Student: The target is a carrier domain-containing protein from Bacteroidota.

Target sequence: MEQVKDKQFLLDYIKTEFLSNTEIEGFNEDTPLVSSRIMDSISTIQLVDFIEKEFEVEFFHHEVDQENLDSVNLMWEFIKSKKQ

Starting binder sequence: SNNIVVVSPLFLEQLLDLLRDYQNGIKIKVETDKDGNPVLIVEEDGVVTPTIFKGRKIAGRFLKVLKRLLEEYDKGVKIDDLEAVYKIVQEVL

Modelled complex:
């Protein structure tokens, strides 16, 4: 009932859903996820789908891009830019 | 019309990675569940992994393109024929 959908919510989702079977140390909001190949093709689209649903935003095909997705901080900036 | 749909390099790379997996024998299907959600089903090394896409916006478009690319691959279109692949992407989007 007390679900806050902030940057920490996004960070926790990524850690739980994509990194639970990965031996990553020091995962934080600036950790490269796409360029590092930590996230594969399916995980990347799954994450975009999650962001669209939970934060009620929409990606266009040119916005599914490393500049928007390579870290939690970049994702958060994209989300904020869409909610204005 | 002669409109070109702009896709990011990442969007295209994700499609090509999955096509290469399919070419290498990984079983990939795109289905729809009872609620109308697209489902990507991947089987590798006997492990079947379904992924359900409940947002249905960009993931739906991605999977629509992927499904069409898998169909054309099965009909003999080669993955390294990037002009043919890009044409299919443009037709679906």
């Amino acid at each position: 009932m007390e679900q806050v959908k902030d940057k920490q919510f996004l960070l926790d989702y990524i850690k739980t859903e994509f990194l639970s079977n990965t031996e990553i140390e020091g995962f934080n909001e600036d950790t490269p996820l796409v360029s590092s190949r930590i996230m594969d093709s399916i995980s990347t689209i799954q994450l975009v789908d999650f962001i669209e649903k939970e934060f009620e935003v929409e990606f266009f095909h040119h916005e599914v891009d490393q500049e928007n997705l390579d870290s939690v901080n970049l994702m958060w900036e994209f989300i904020k830019s869409k909610k204005q | 019309s002669n409109n070109i749909v702009v896709v990011s390099p990442l969007f295209l790379e994700q499609l090509l990675d999955l096509l290469r997996d399919y070419q290498n024998g990984i079983k990939i299907k795109v289905e729809t569940d009872k609620d109308g959600n697209p489902v990507l089903i991947v089987e590798e090394d006997g492990v079947v992994t379904p992924t359900i896409f409940k947002g249905r916006k960009i993931a739906g478009r991605f999977l629509k393109v992927l499904k069409r690319l898998l169909e054309e691959y099965d009909k003999g279109v080669k993955i390294d024929d990037l002009e043919a692949v890009y044409k299919i992407v443009q037709e679906v989007l």

Tutor: All structures and outcomes here are computed, with effects judged by comparing predicted interfaces, and nothing is measured.

Student: What does the binder mutation V6K do to binding?

Tutor: It is predicted to enhance binding, so this candidate becomes the incumbent. Val6, in a binder loop, rests against target His62. Lys6 keeps that contact and adds a backbone-to-backbone hydrogen bond with it, while binder Thr51 gains contact with target Ile42. The new bond doesn't involve the lysine side chain, so the cause of the gain is uncertain.

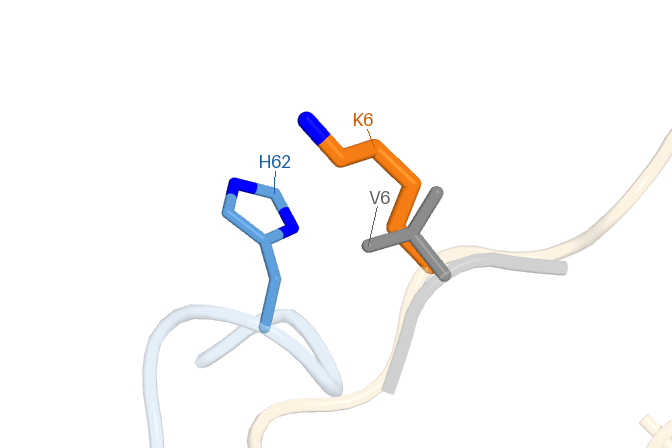
V6K beside target His62, with the old side chain gray, the new one orange and target residues blue. These views use one predicted model apiece and draw its polar contacts as dashes; the text goes by what most predictions agree on, which may be fewer bonds.

Student: After K6E/I58M, does the binder attach better?

Tutor: No, less well in the model. Glu6 still touches target His62 but loses the backbone bond. In the binder's second helix, Ile58 lies against target Val48, Glu52, Phe59 and His61. Met58 gives up the Val48 and Glu52 packing and reaches Phe60 and Val64, while binder Arg61 loses hold of target His61. Either mutation could be responsible.

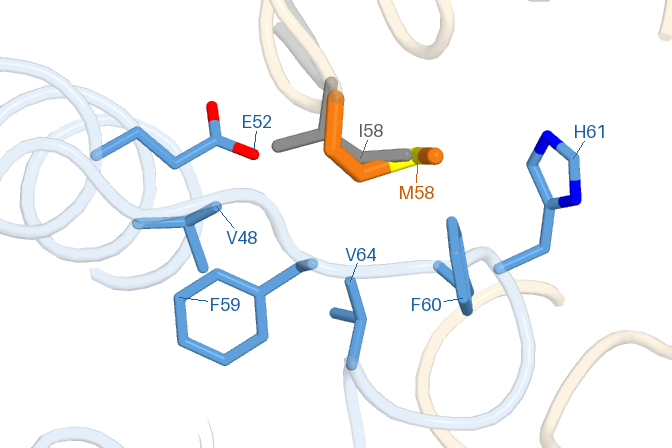
I58M with target Val48, Glu52, Phe59, Phe60, His61 and Val64.

Student: Is F11R/R61M a weaker or stronger partner?

Tutor: Much weaker, the prediction says. Phe11, in the binder's first helix, sits against target His61 and Val64, whereas Arg11 only grazes Val64. Binder Arg61 forms a salt bridge with target Glu58 and hydrogen bonds to His61 and the Phe59 backbone; Met61 merely touches His61. Both aromatic packing and polar bonds disappear, and their costs can't be separated.

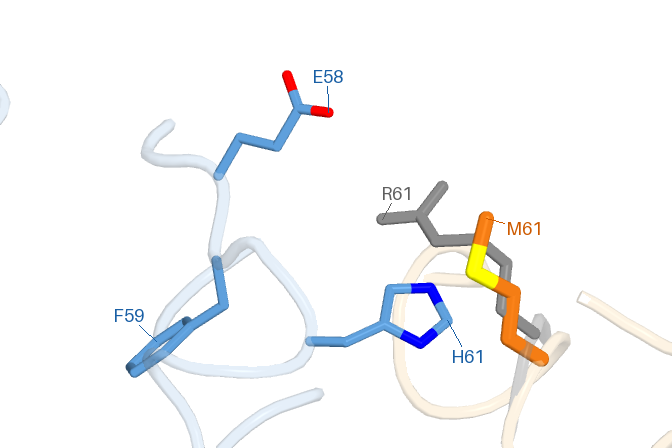
R61M with target Glu58, Phe59 and His61.

Student: Your call on L40E/L93Y: keep, cut or indifferent?

Tutor: Cut; predicted binding worsens sharply. In the incumbent, Leu40 on the binder's second strand meets target Ile42, and the terminal Leu93 meets target His61. The candidate has no reliably placed complex, so its contacts can't be read. A carboxylate beside isoleucine is plausibly costly, but the bulkier tyrosine may also matter.

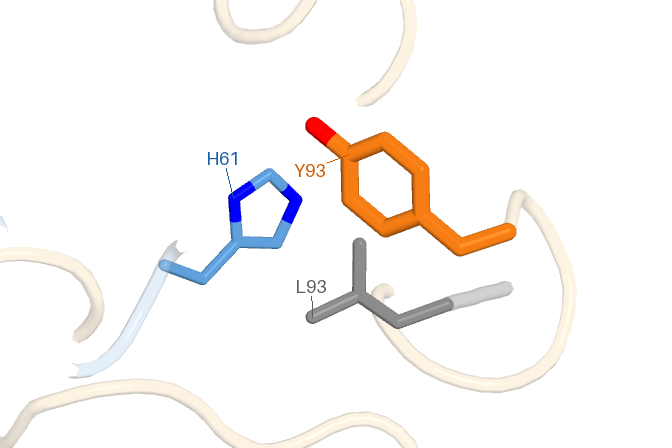
L93Y near target His61.

Student: Is L10F a stronger binder?

Tutor: No, it is predicted to bind about as well, and the incumbent stays. Binder Leu10, in the first helix, contacts target Val34, Val64 and Asp65. Phe10 keeps these and reaches Thr44, but binder residues 6, 14 and 61 lose hydrogen bonds to the target backbone. The extra bulk seems to fit without a net benefit.

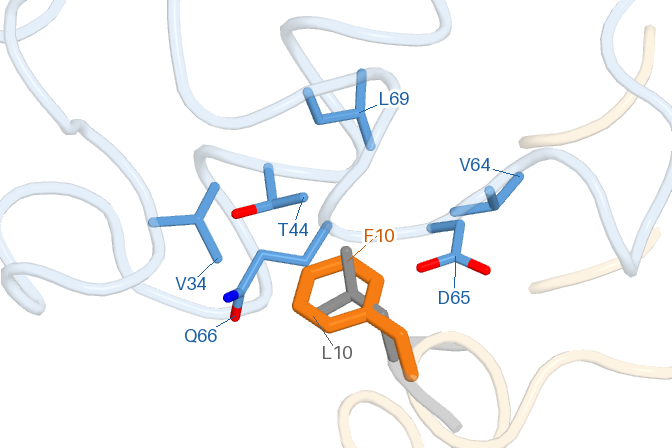
L10F with target Val34, Thr44, Val64, Asp65, Gln66 and Leu69.

Student: Is K6P predicted to improve on the incumbent?

Tutor: No, they are roughly equal, so Lys6 remains. Binder Pro6 still leans on target His62 but lacks the backbone hydrogen bond. This suggests that neither that bond nor a positive charge is essential here, and the contacts leave lysine's advantage over valine unexplained.

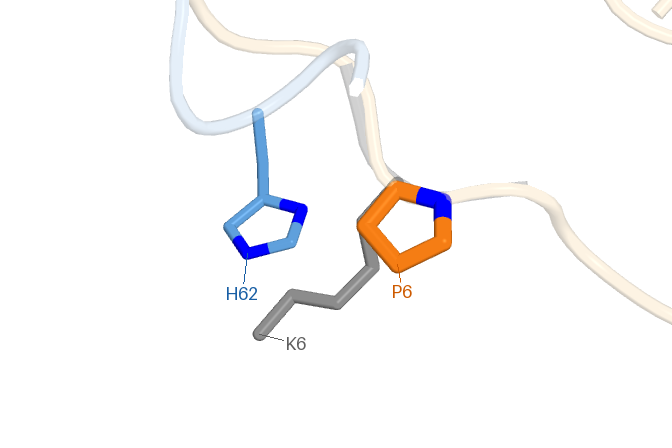
K6P beside target His62.

Student: What is the binding consequence of K6E/L40N?

Tutor: Greatly reduced binding is predicted. Binder Glu6 again touches target His62 without the backbone bond, and Asn40 makes no lasting contact where leucine met target Ile42. Binder Thr51 also leaves target Ile42 and Gln46, and binder Asp17 loses its hydrogen bond to target Ser41. Both polar replacements of Leu40 come with large losses, hinting that it should stay hydrophobic, though neither is tested alone.

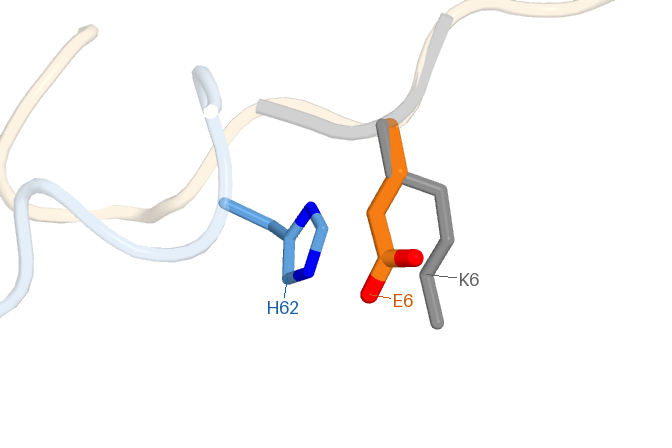
K6E beside target His62.

Student: Does the binder attach better with K57D/I58F?

Tutor: No, about as before in the model, so neither is kept. Binder Lys57, in the second helix, lies along target Glu52 and Glu58, while Asp57 puts a negative charge near Glu58. Binder Phe58 retains target Val48 and the backbone bond to Glu52, trading its other packing for Ile45 and Val64. Each mutation may be tolerated, or better hydrophobic filling may offset repulsion.

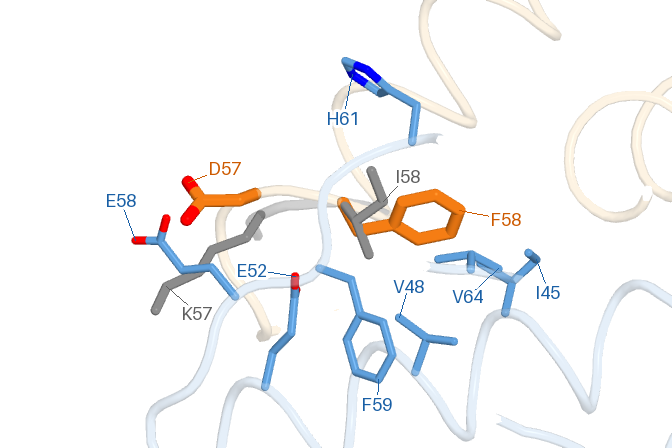
K57D/I58F with target Ile45, Val48, Glu52, Glu58, Phe59, His61 and Val64.

Student: Does L10G/F53I make a weaker or stronger partner?

Tutor: Far weaker, it appears from the prediction. Binder Gly10 forms a backbone hydrogen bond to target Asp65 but has no side chain to cover Val34 and Val64. On the binder's third strand, Phe53 spans target Ile45, Gln46 and Asp49, whereas Ile53 reaches only Asp49. New contacts from binder Phe11 and Gln14 apparently can't make up for the lost hydrophobic surface.

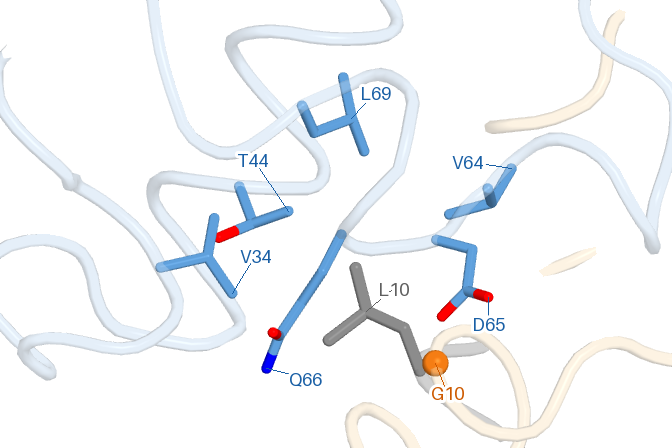
L10G with target Val34, Thr44, Val64, Asp65, Gln66 and Leu69.

Student: Keep, cut or indifferent on R56Q/F62N?

Tutor: Cut; computed binding is far worse. In the incumbent, loop residue Arg56 hydrogen-bonds through its backbone to target Asp49, and Phe62 in the second helix covers target Ile45. The model can't place the candidate with confidence. Glutamine could in principle keep a backbone bond, so I suspect the lost ring more, but the pair doesn't establish that.

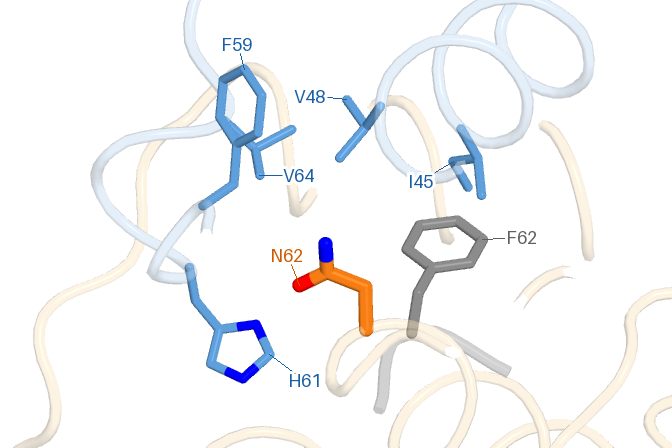
F62N with target Ile45, Val48, Phe59, His61 and Val64.

Student: Is Q14L/I58L a stronger binder?

Tutor: Yes, it is predicted to be stronger, and it becomes the incumbent, carrying Lys6 along. Gln14, in the binder's first helix, hydrogen-bonds to target Ser41. Leu14 holds Ser41 through its backbone and adds contact with Thr44 and Ile45. Binder Leu58 keeps target Val48, Phe59, His61 and the backbone bond to Glu52, exchanging Glu52 packing for Val64. Both leucines reach more nonpolar surface, a plausible source of their joint gain.

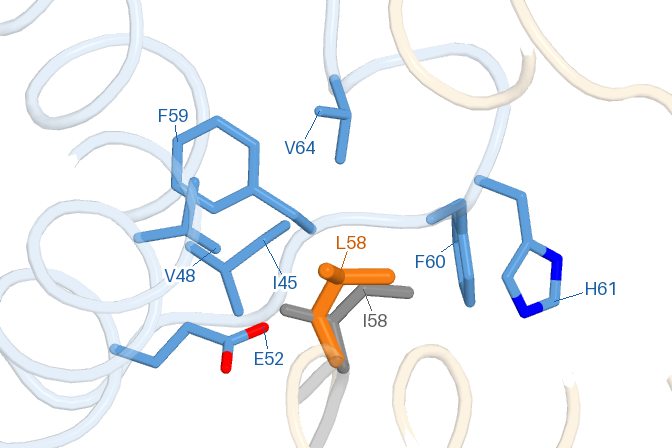
I58L with target Ile45, Val48, Glu52, Phe59, Phe60, His61 and Val64.

Student: Would L14N be an improvement on this incumbent?

Tutor: No, it is predicted to be roughly equal, so Leu14 stays. Binder Asn14 loses target Thr44 and Ile45 but adds a side-chain hydrogen bond to Ser41. Polar bonding and nonpolar contact seem interchangeable here, which cautions against crediting the previous gain to Leu14's greasiness.

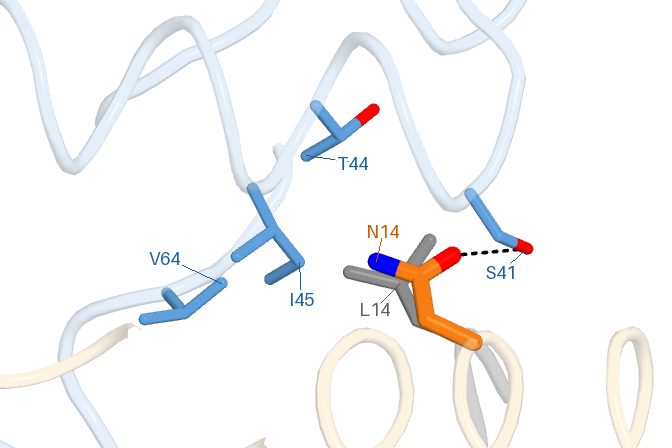
L14N with target Ser41, Thr44, Ile45 and Val64.

Student: How does V7Q/L14N affect binding?

Tutor: It reduces predicted binding. Binder Val7 rests on target His61, but Gln7 only brushes His62. The surrounding binder loop loosens: Val5 and Lys6 lose contact, and Ser8 loses its backbone bond to target His61. Binder Asn14 bonds to target Ser41 only through its side chain. Since L14N alone is neutral, V7Q is the likely cause.

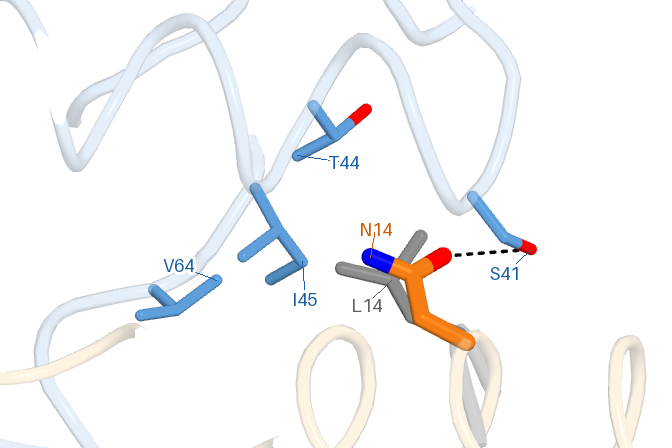
L14N, in the V7Q/L14N candidate, with target Ser41, Thr44, Ile45 and Val64.

Student: After F11W/F62K, does the binder attach better?

Tutor: No, much less well in the prediction. Binder Trp11 keeps target His61 and Val64 and adds Ile45. Binder Lys62 abandons Ile45 for a salt bridge with target Glu52 and a hydrogen bond to the Phe59 backbone. Elsewhere contacts shift, with binder Leu40 leaving target Ile42. An appealing new salt bridge doesn't guarantee a gain; losing Phe62 may be costly, or tryptophan may crowd the interface.

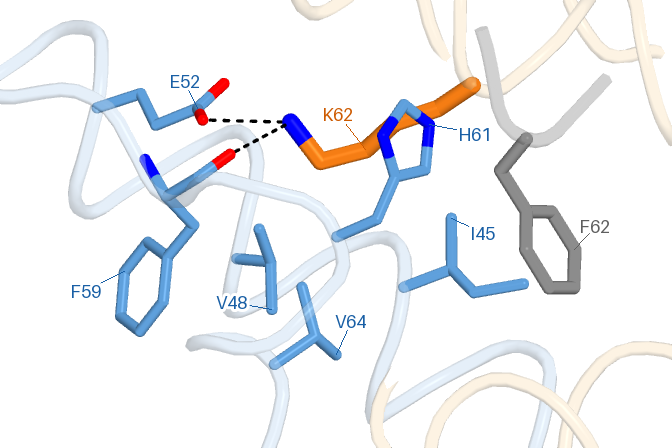
F62K with target Ile45, Val48, Glu52, Phe59, His61 and Val64.

Student: Is R61H a weaker or stronger partner?

Tutor: Apparently neither, in the model, so Arg61 stays. The binder's new histidine still touches and hydrogen-bonds to target His61, but loses arginine's salt bridge to Glu58 and its bond to the Phe59 backbone. That salt bridge therefore looks dispensable.

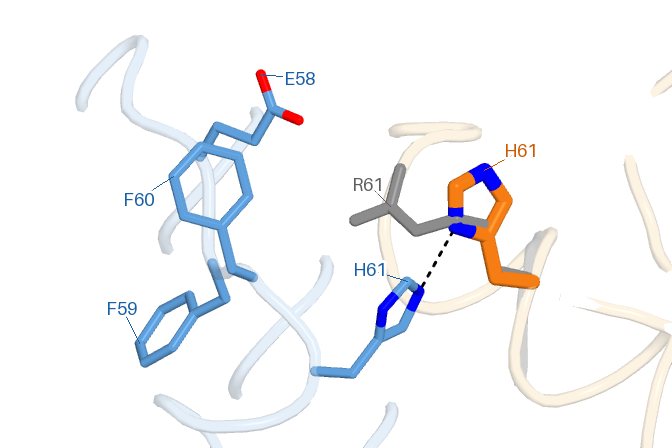
R61H with target Glu58, Phe59, Phe60 and His61.

Student: What is your call on K57R?

Tutor: Indifferent; predicted binding is flat, and Lys57 remains. Binder Arg57 lies along target Glu52 and Glu58 and hydrogen-bonds to the Val57 backbone, just as lysine does. Either long, positive side chain seems to suit this acidic edge.

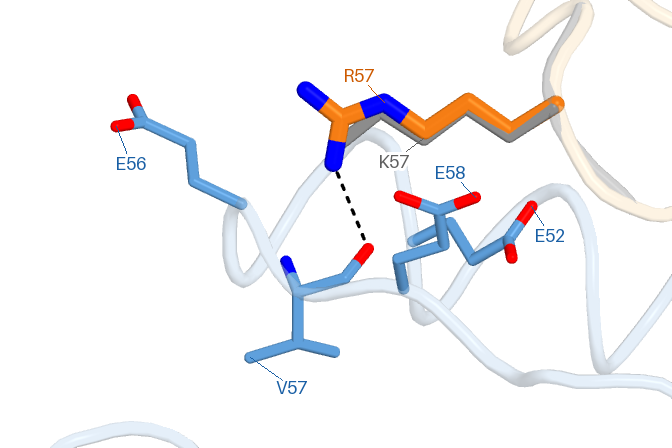
K57R with target Glu52, Glu56, Val57 and Glu58.

Student: Is L58M a stronger binder?

Tutor: No, it is predicted to be weaker, and Leu58 stays. Binder Met58 loses target Val48 and Val64 while picking up Phe60, and binder Ser8 and Phe11 lose interactions with target His61. Isoleucine, phenylalanine and leucine all reach Val48, whereas methionine misses it in both candidates, so that contact may be what matters.

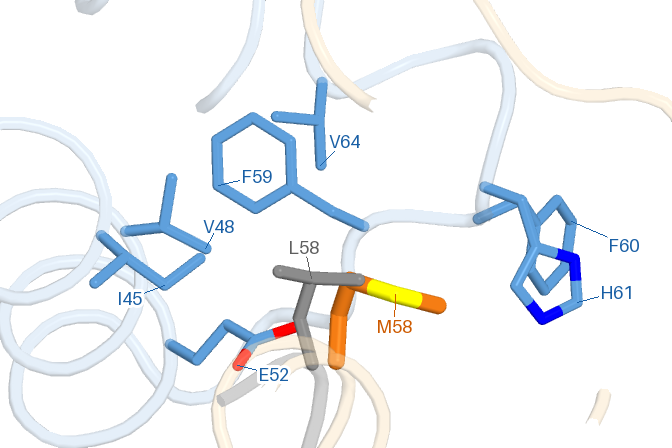
L58M with target Ile45, Val48, Glu52, Phe59, Phe60, His61 and Val64.

Student: Which design is best overall?

Tutor: The one carrying V6K/Q14L/I58L. It is predicted to bind far better than the starting design, with a confidently modelled interface.

Final binder sequence: SNNIVKVSPLFLELLLDLLRDYQNGIKIKVETDKDGNPVLIVEEDGVVTPTIFKGRKLAGRFLKVLKRLLEEYDKGVKIDDLEAVYKIVQEVL

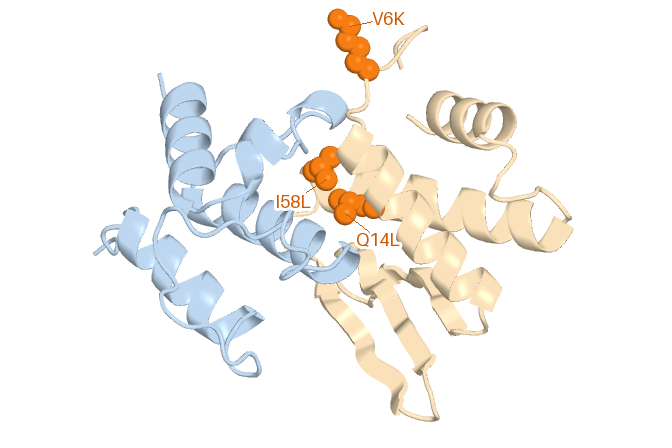
The final complex, with the target pale blue, the binder pale orange and the side chains at mutated positions 6, 14 and 58 as orange spheres.

Student: What does this target want from a binder?

Tutor: The predictions favor hydrophobic cover of two neighbouring target regions. Along the helix bearing Ile42, Ile45 and Val48, that means leucine at binder positions 40 and 58 and phenylalanine at 53 and 62. Around target Val34, His61 and Val64, it means binder Val7, leucine or phenylalanine at 10, and Phe11. Much of this evidence comes from paired mutations, so individual roles are inferred.

The favored design also keeps backbone hydrogen bonds from binder Ser8 to target His61, from binder residues 54 to 56 to target Asp49, and from binder Leu58 to target Glu52. Other binder positions allow a choice: lysine or proline at 6, leucine or asparagine at 14, lysine or arginine at 57, and arginine or histidine at 61.

The predictions disfavor methionine at binder position 58, and candidates that shrink the hydrophobic anchors or make them polar, even when a new hydrogen bond or salt bridge appears in exchange.